A site that mixes aromatic rings, charged side chains and exposed backbone poses a chemical problem: a binder has to cover the nonpolar surface while leaving the polar groups with partners. The site here belonged to a nuclear transport factor 2 family protein from an unclassified Mucilaginibacter, and the binder was a 122-residue nanobody.

Target sequence: MKKINLLLFPVIGLAFVACNRPSAATVNTSSTKENEAIVRAAFEAFNQHDWSKMASYYAEPAVFLDPEYGTEYVNKTQKESADNHANLEKFSPDIKDSITTMIAAGDKVAIEFISSGITADKKHWKLPVSAVLTLKNGKIIKDATYYNHEK

Starting nanobody: QVQLVESGGGSVQPGESLRLSCQASGRDIIFASMAWYRQAPGKQRELVARITLGGGAKYGDSAWGRFTISRDNTRNTVYLQMTSLNVEDTAVYYCNGSTDFAGALDDDDDYWGRGTQVTVSS

Predicted starting complex, target first:
């Protein structure tokens, strides 16, 4: 019996607070704090179910690793990501992602979070997730997501 | 009520191809893990192929390299393209959908079609 992993499209869209450039603070310190802020805003946009806002903080396109897609990275556009999350909302209308750990270093943000909800057909679910996000120019360019997808 | 209806089975000669279809109704397949199983006479039912919503596919040993599972969510349909068929592929082929998904805390629901016969003989 296989598990459906659709719910685990990583969610990571973010409110772009955008510290983009150019004349920002010192590169090391500002970049790390800005990357953290971007990732936290993404979880906020996800939890508001604002899928277009969430998707807007990814590069166009970005690359994704997710057990739902198999063992290889795949490219997805912002529109594809927003549409996938709209379908995820149909599956679990109250889906919520709660960060439990965040570590930013260099161009990377590593996170642990709990994804949870009740599906439209009343199935309860809760899933621990780990992800490593790579950011460039204030956008998420790579999203590598890991979770147990077998029972 | 969820229903899964298989079609495309039939009799073919070794080396030929068939495409099976599974039409779902009563539920949108975008919410389900979909699979093909088969059962030959006197044998246990075995996994042929499974596909997630994201397109991740896994194949049973007997199908690897010869069969391809795919889904068309706009038609609510799952396919099994079978090539290079041989006599050991003779079986009833069943479509399956499952609500067993990552993080599920409740019991799974499984849905099964009635099956379609594939017969490979010379």
């Amino acid at each position: 019996m296989k598990k459906i992993n659709l719910l685990l499209f990583p969610v990571i869209g973010l409110a772009f607070v955008a510290c983009n450039r150019p004349s920002a603070a010192t590169v090391n310190t500002s970049s790390t704090k800005e990357n953290e802020a971007i990732v936290r805003a993404a979880f906020e946009a996800f939890n508001q179910h604002d899928w277009s806002k969430m998707a807007s903080y990814y590069a166009e396109p970005a690359v994704f690793l997710d057990p739902e897609y198999g063992t290889e990275y795949v490219n997805k556009t912002q529109k594809e990501s927003a549409d996938n999350h709209a379908n995820l909302e149909k599956f679990s209308p109250d889906i919520k992602d709660s960060i439990t750990t965040m570590i930013a270093a260099g161009d990377k943000v590593a996170i642990e979070f709990i994804s949870s909800g009740i599906t439209a057909d009343k199935k309860h679910w809760k899933l621990p997730v780990s992800a490593v996000l790579t950011l460039k120019n204030g956008k998420i360019i790579k999203d590598a997501t890991y979770y147990n997808h077998e029972k | 009520q969820v229903q899964l209806v298989e079609s495309g089975g039939g009799s073919v000669q070794p080396g030929e191809s068939l495409r099976l279809s599974c039409q779902a109704s009563g539920r949108d397949i975008i919410f389900a893990s979909m699979a093909w199983y088969r059962q030959a006479p006197g044998k246990q039912r075995e996994l042929v192929a499974r596909i997630t919503l994201g397109g991740g596919a896994k194949y049973g040993d007997s199908a690897w390299g010869r069969f391809t599972i795919s889904r068309d969510n706009t038609r609510n349909t799952v396919y099994l393209q079978m090539t290079s068929l041989n006599v050991e592929d003779t079986a009833v082929y069943y479509c399956n959908g499952s609500t067993d998904f990552a993080g599920a805390l409740d019991d799974d629901d499984d849905y099964w079609g009635r099956g379609t016969q594939v017969t490979v003989s010379s």

Every structure and binding outcome was a prediction from a modelled interface, not a measurement. Numbering runs sequentially along each chain, without an antibody scheme, and residues are the binder's unless marked as the target's.

At the start, CDR1 met target K90, F91 and D121, and CDR2 hydrogen-bonded to target E68. CDR3 followed the strand around target W125, placing F101 and A102 against largely nonpolar side chains.

The first candidate, L53I in CDR2, produced predicted binding equivalent to that of the starting design and was not kept. The backbone of L53 had hydrogen-bonded to target E68, whereas isoleucine only grazed target L6 and E68. Losing that bond carried no evident cost here.

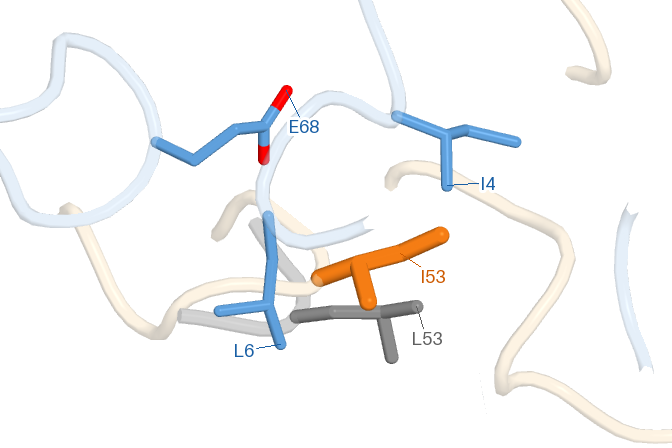
L53I, with the old side chain in gray, the new one in orange, and target I4, L6 and E68 in blue. Throughout, dashed lines are the polar contacts of just the one model drawn; the description keeps to bonds found in a majority of the models.

When the binder took on G54A in CDR2, the result was a predicted improvement in binding. Alanine kept glycine's backbone hydrogen bond to target E68 and added packing against target E68 and Y69. Its methyl group plausibly filled a small gap, outweighing the contacts lost between F31 and target K90 and between D107 and target K123. The edit was carried forward.

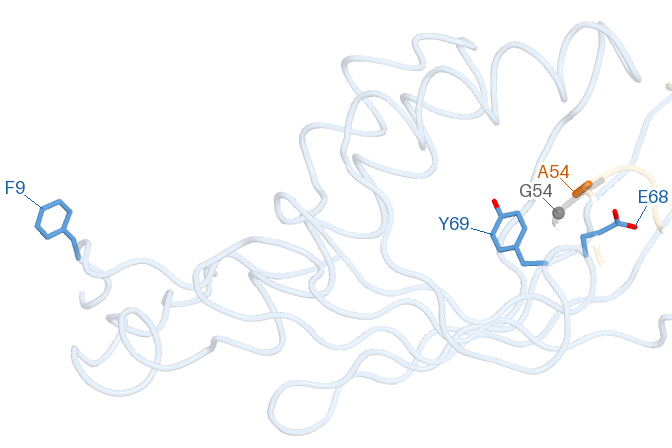
G54A beside target F9, E68 and Y69.

The sequence containing I29L and I30L in CDR1 was predicted to bind more tightly, and both edits were kept. Position 29, previously without a stable partner, now lay against target D121, while position 30 added target N87 to its contact with target K90. A32 gained packing with target F91, and L53 with target N87 and L88, although F31 lost contacts and R27 lost its salt bridge to target D121. Moving the side-chain branches away from the backbone may have helped the loop settle, but neither edit was tested alone.

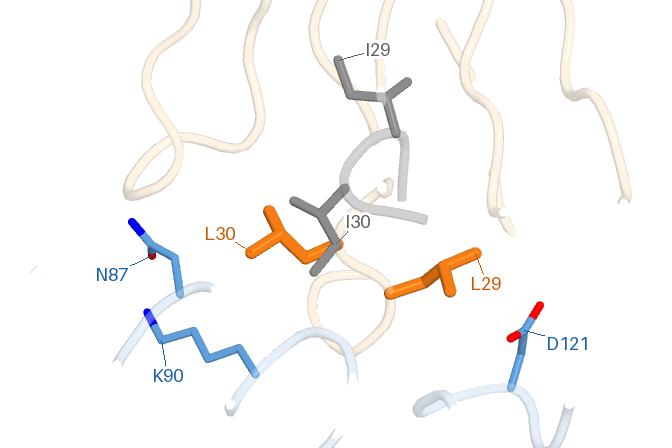
I29L and I30L with target N87, K90 and D121.

Against the best design so far, the CDR3 variant L105F tied on predicted affinity and was set aside. Leucine had touched target K123, H124 and W125, and phenylalanine retained only the latter two. The larger ring found nothing extra to cover.

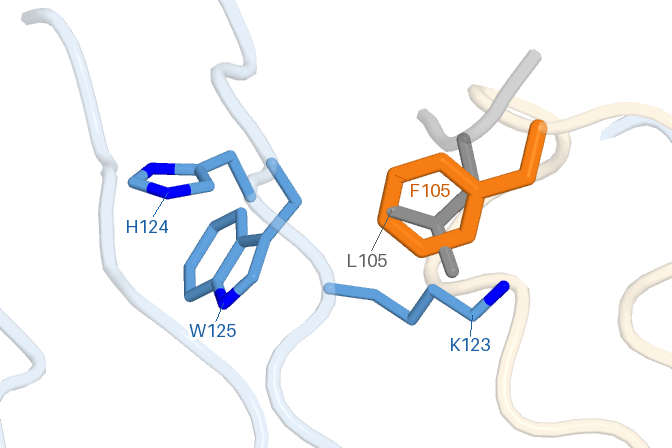
L105F alongside target K123, H124 and W125.

Modelled with the target, the CDR2 variant T52S seemed no different as a binder, so threonine stayed. Serine preserved the hydroxyl, the packing and the hydrogen bond to the backbone of target E68, and added a bond to that residue's side chain. The R27 salt bridge returned while L53 left target N87. Threonine's methyl group appeared dispensable.

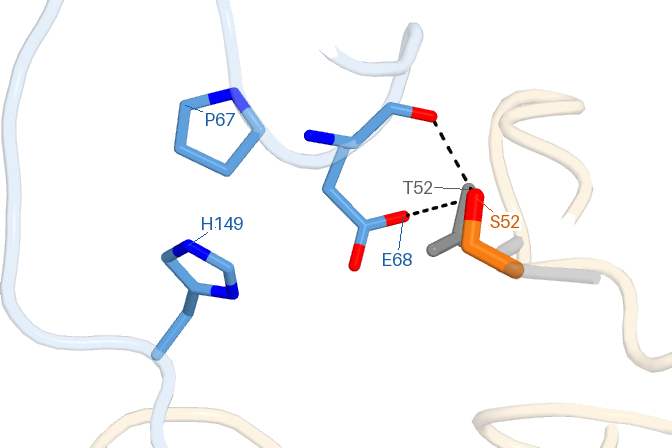
T52S near target P67, E68 and H149.

D108N in CDR3 produced tighter predicted binding than the best design so far and was adopted. Aspartate and asparagine both merely brushed target K151, so local contacts did not explain the gain. R27 did regain its salt bridge to target D121, and removing one charge from a run of aspartates may have acted indirectly.

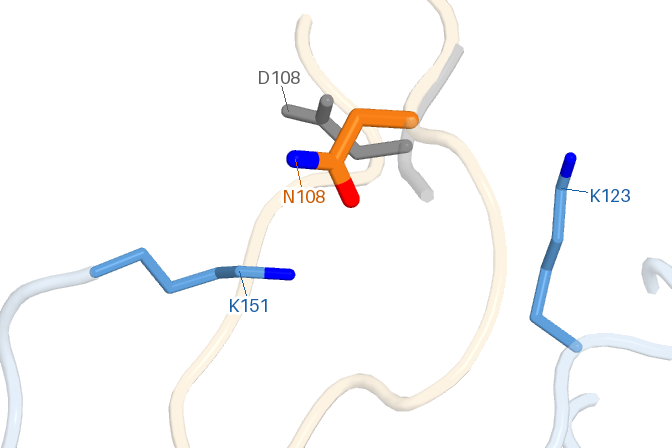
D108N with target K123 and K151.

When the binder took on A54R in CDR2 and L105Y in CDR3, the result was a large predicted loss of binding, and the pair was rejected. Arginine kept alanine's contacts and reached target N84, but tyrosine gave up leucine's backbone bond to target H124 and its packing with target H124 and W125. The binder shifted, breaking the bonds from G103 and D106 to the target strand's backbone and parting A102 from target Y147. Either bulkier residue could have driven that movement.

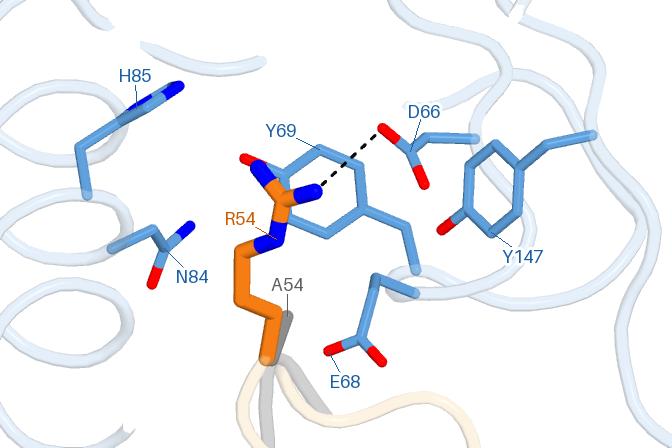
A54R among target D66, E68, Y69, N84, H85 and Y147.

The sequence containing T52N and A54S was predicted to bind far more loosely and was discarded. Asparagine made the same kinds of contact as threonine. Serine still touched target Y69 but lost alanine's packing and backbone bond with target E68, to which L53 also lost its bond. D109 moved close to the like-charged target D121. A disturbed grip on the glutamate was a plausible cause, though the two edits could not be separated.

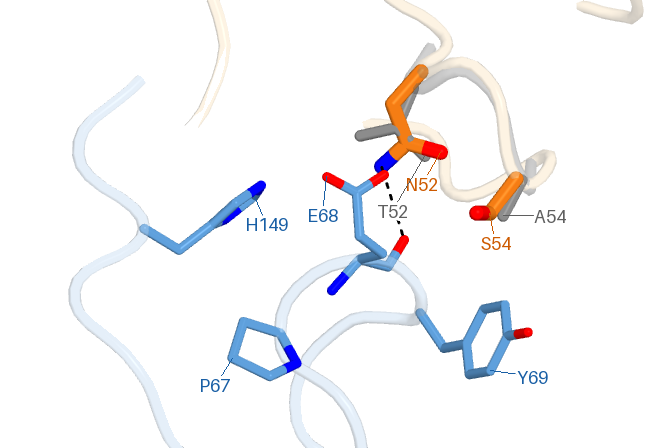
T52N and A54S beside target P67, E68, Y69 and H149.

Against the best design so far, the CDR3 variant A102N lost on predicted affinity. Alanine had nestled against target L127 and Y147, whereas asparagine lay against target H149 instead. A larger, polar amide probably suited that nonpolar spot less well than a methyl group, and alanine was retained.

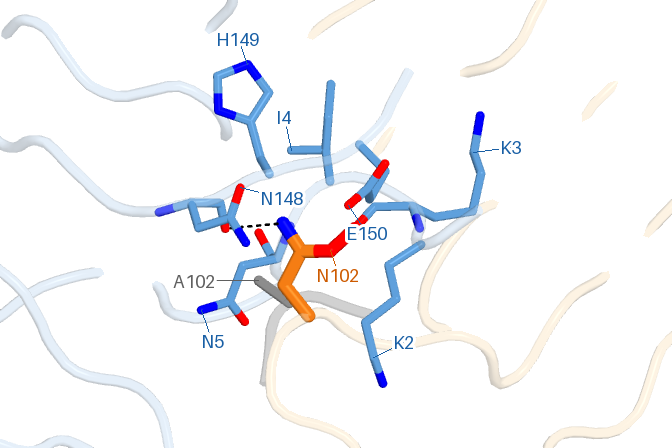
A102N with nearby target residues, including N148, H149 and E150.

In the modelled complex, the CDR3 variant F101M seemed to bind about as well, and it was not taken up. Methionine held phenylalanine's contacts with target F91 and W125 but not target T119, and L53 slipped from target N87. A flexible nonpolar chain could apparently stand in for the ring.

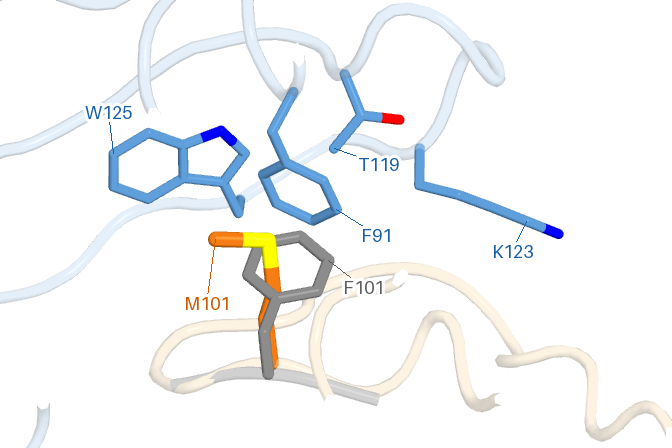
F101M among target F91, T119, K123 and W125.

D106Q in CDR3 produced looser predicted binding and was dropped. Aspartate had rested against target K123 and hydrogen-bonded to both the backbone and side chain of target H124. Glutamine made no lasting contact, and the R27 salt bridge was among the losses elsewhere. The short carboxylate probably offered a reach and charge that the longer, neutral amide could not match.

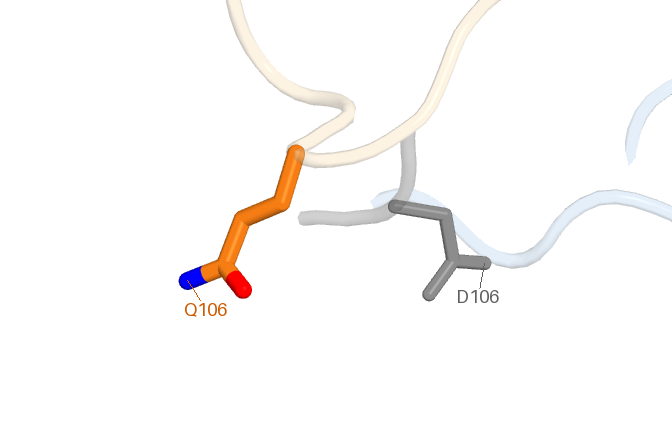
D106Q, with the old binder laid onto the new pose and no target residue near enough to draw.

With A104P and L105F together in CDR3, the result was essentially no change in predicted binding, and neither was kept. Position 104 went from glancing contacts to no steady ones. Residue 105 left target H124 and W125, backbone bond included, for target E150 and K151, while R50 and K58 also reached target K151. These new contacts may have offset the losses.

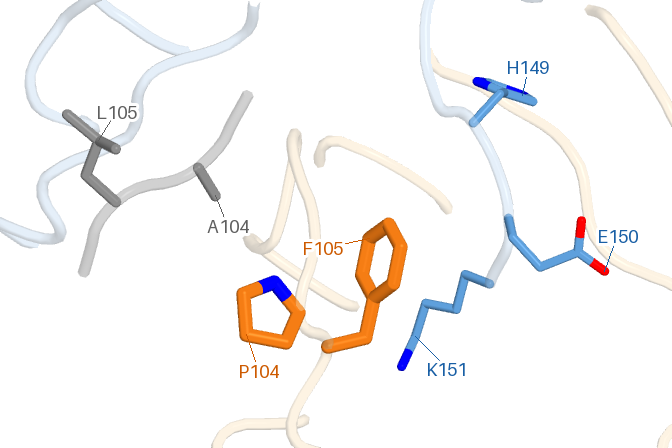
A104P and L105F near target H149, E150 and K151, with the old binder laid onto the new pose.

The sequence containing F101I was predicted to bind more loosely, so phenylalanine stayed. Like methionine, isoleucine touched target F91 and W125 and missed target T119. The difference may therefore have arisen elsewhere: G103 lost its backbone bond to target K126, L53 left target F91, and the R27 salt bridge opened.

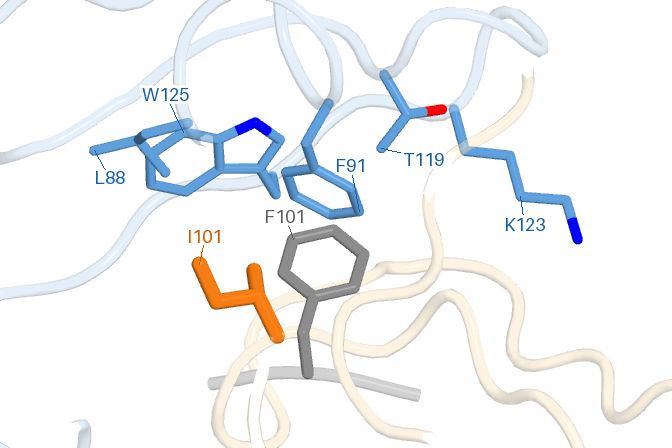
F101I with target L88, F91, T119, K123 and W125.

Against the best design so far, the CDR3 candidate with D100L and A102G lost on predicted affinity and was rejected. Position 100 moved from target K151 to target K123. Glycine exchanged alanine's packing against target L127 and Y147 for backbone bonds to target H149 and E150. That lost packing echoed A102N, although D100L may have contributed too.

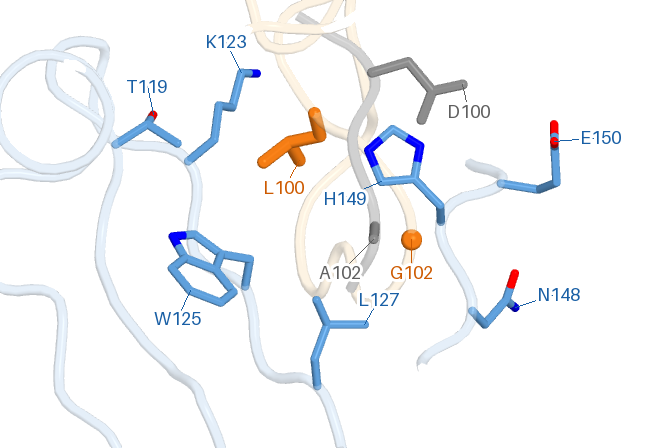
D100L and A102G among target residues including K123, L127, H149 and E150.

Modelled with the target, the F101T variant seemed neither stronger nor weaker and was not adopted. Threonine kept the contacts with target F91 and W125 but not target T119, while D106 gained packing with target H124 and L29 left target D121. Since threonine is small, polar and branched like isoleucine, no simple rule of size, polarity or branching explained this position.

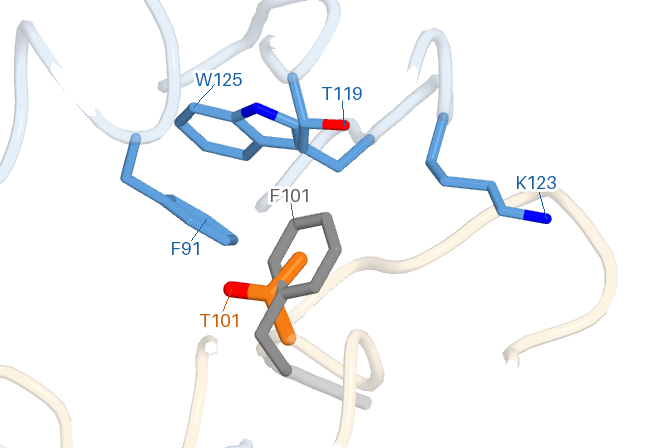
F101T beside target F91, T119, K123 and W125.

F101P produced looser predicted binding than the best design so far and was discarded. Proline also retained target F91 and W125 as partners. As with isoleucine, however, L53 left target F91 and the R27 salt bridge broke, suggesting a cost spread across the loops that a new salt bridge from D110 to target K151 did not repay.

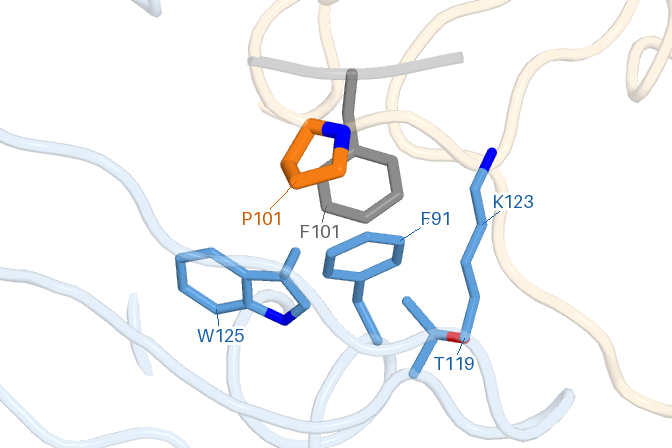
F101P with target F91, T119, K123 and W125.

When the binder took on L30Y in CDR1, the result was a predicted loss of binding, and leucine stayed. Tyrosine kept the contact with target K90 but traded target N87 for target F91. L29 lost its contact with target A120, and R27 its salt bridge, so the larger ring may have displaced its neighbours in the loop.

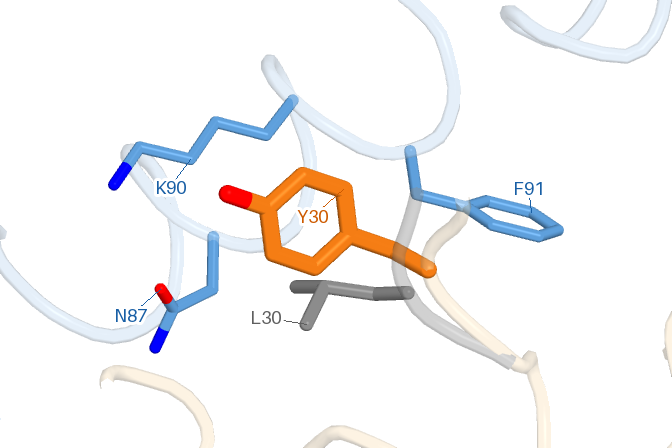
L30Y near target N87, K90 and F91.

The best design overall combined I29L, I30L, G54A and D108N, and its predicted binding was far better than that of the start, with a confidently modelled interface.

Final nanobody: QVQLVESGGGSVQPGESLRLSCQASGRDLLFASMAWYRQAPGKQRELVARITLAGGAKYGDSAWGRFTISRDNTRNTVYLQMTSLNVEDTAVYYCNGSTDFAGALDDNDDYWGRGTQVTVSS

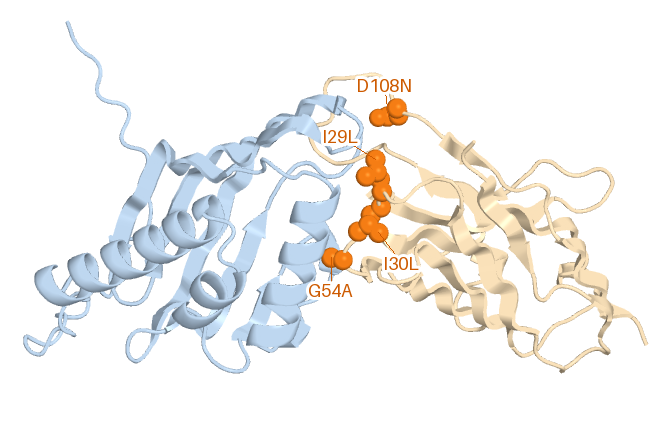
The whole final complex, with the target in pale blue, the binder in pale orange, and side chains that differ from the start as orange spheres.

For this target, the predictions favored modest side chains that added packing while preserving backbone hydrogen bonds. In CDR1 that meant leucines at 29 and 30, taken as a pair, against target A120, D121, N87 and K90. In CDR2 it meant a small hydroxyl residue at 52 and alanine at 54, holding the loop around target E68 and Y69. In CDR3 it meant alanine at 102 against target L127 and Y147, aspartate at 106 bonded to target H124, and neutral asparagine at 108. Position 101 covered target F91 and W125 about equally well with phenylalanine, methionine or threonine, and position 105 accepted leucine or phenylalanine.

The predictions disfavored tyrosine at 30, isoleucine or proline at 101, asparagine at 102, glutamine at 106, and D100L combined with A102G. The pairs most worth avoiding were A54R with L105Y, which loosened CDR3 from the target strand in the model, and T52N with A54S, which cost CDR2 backbone bonds to target E68.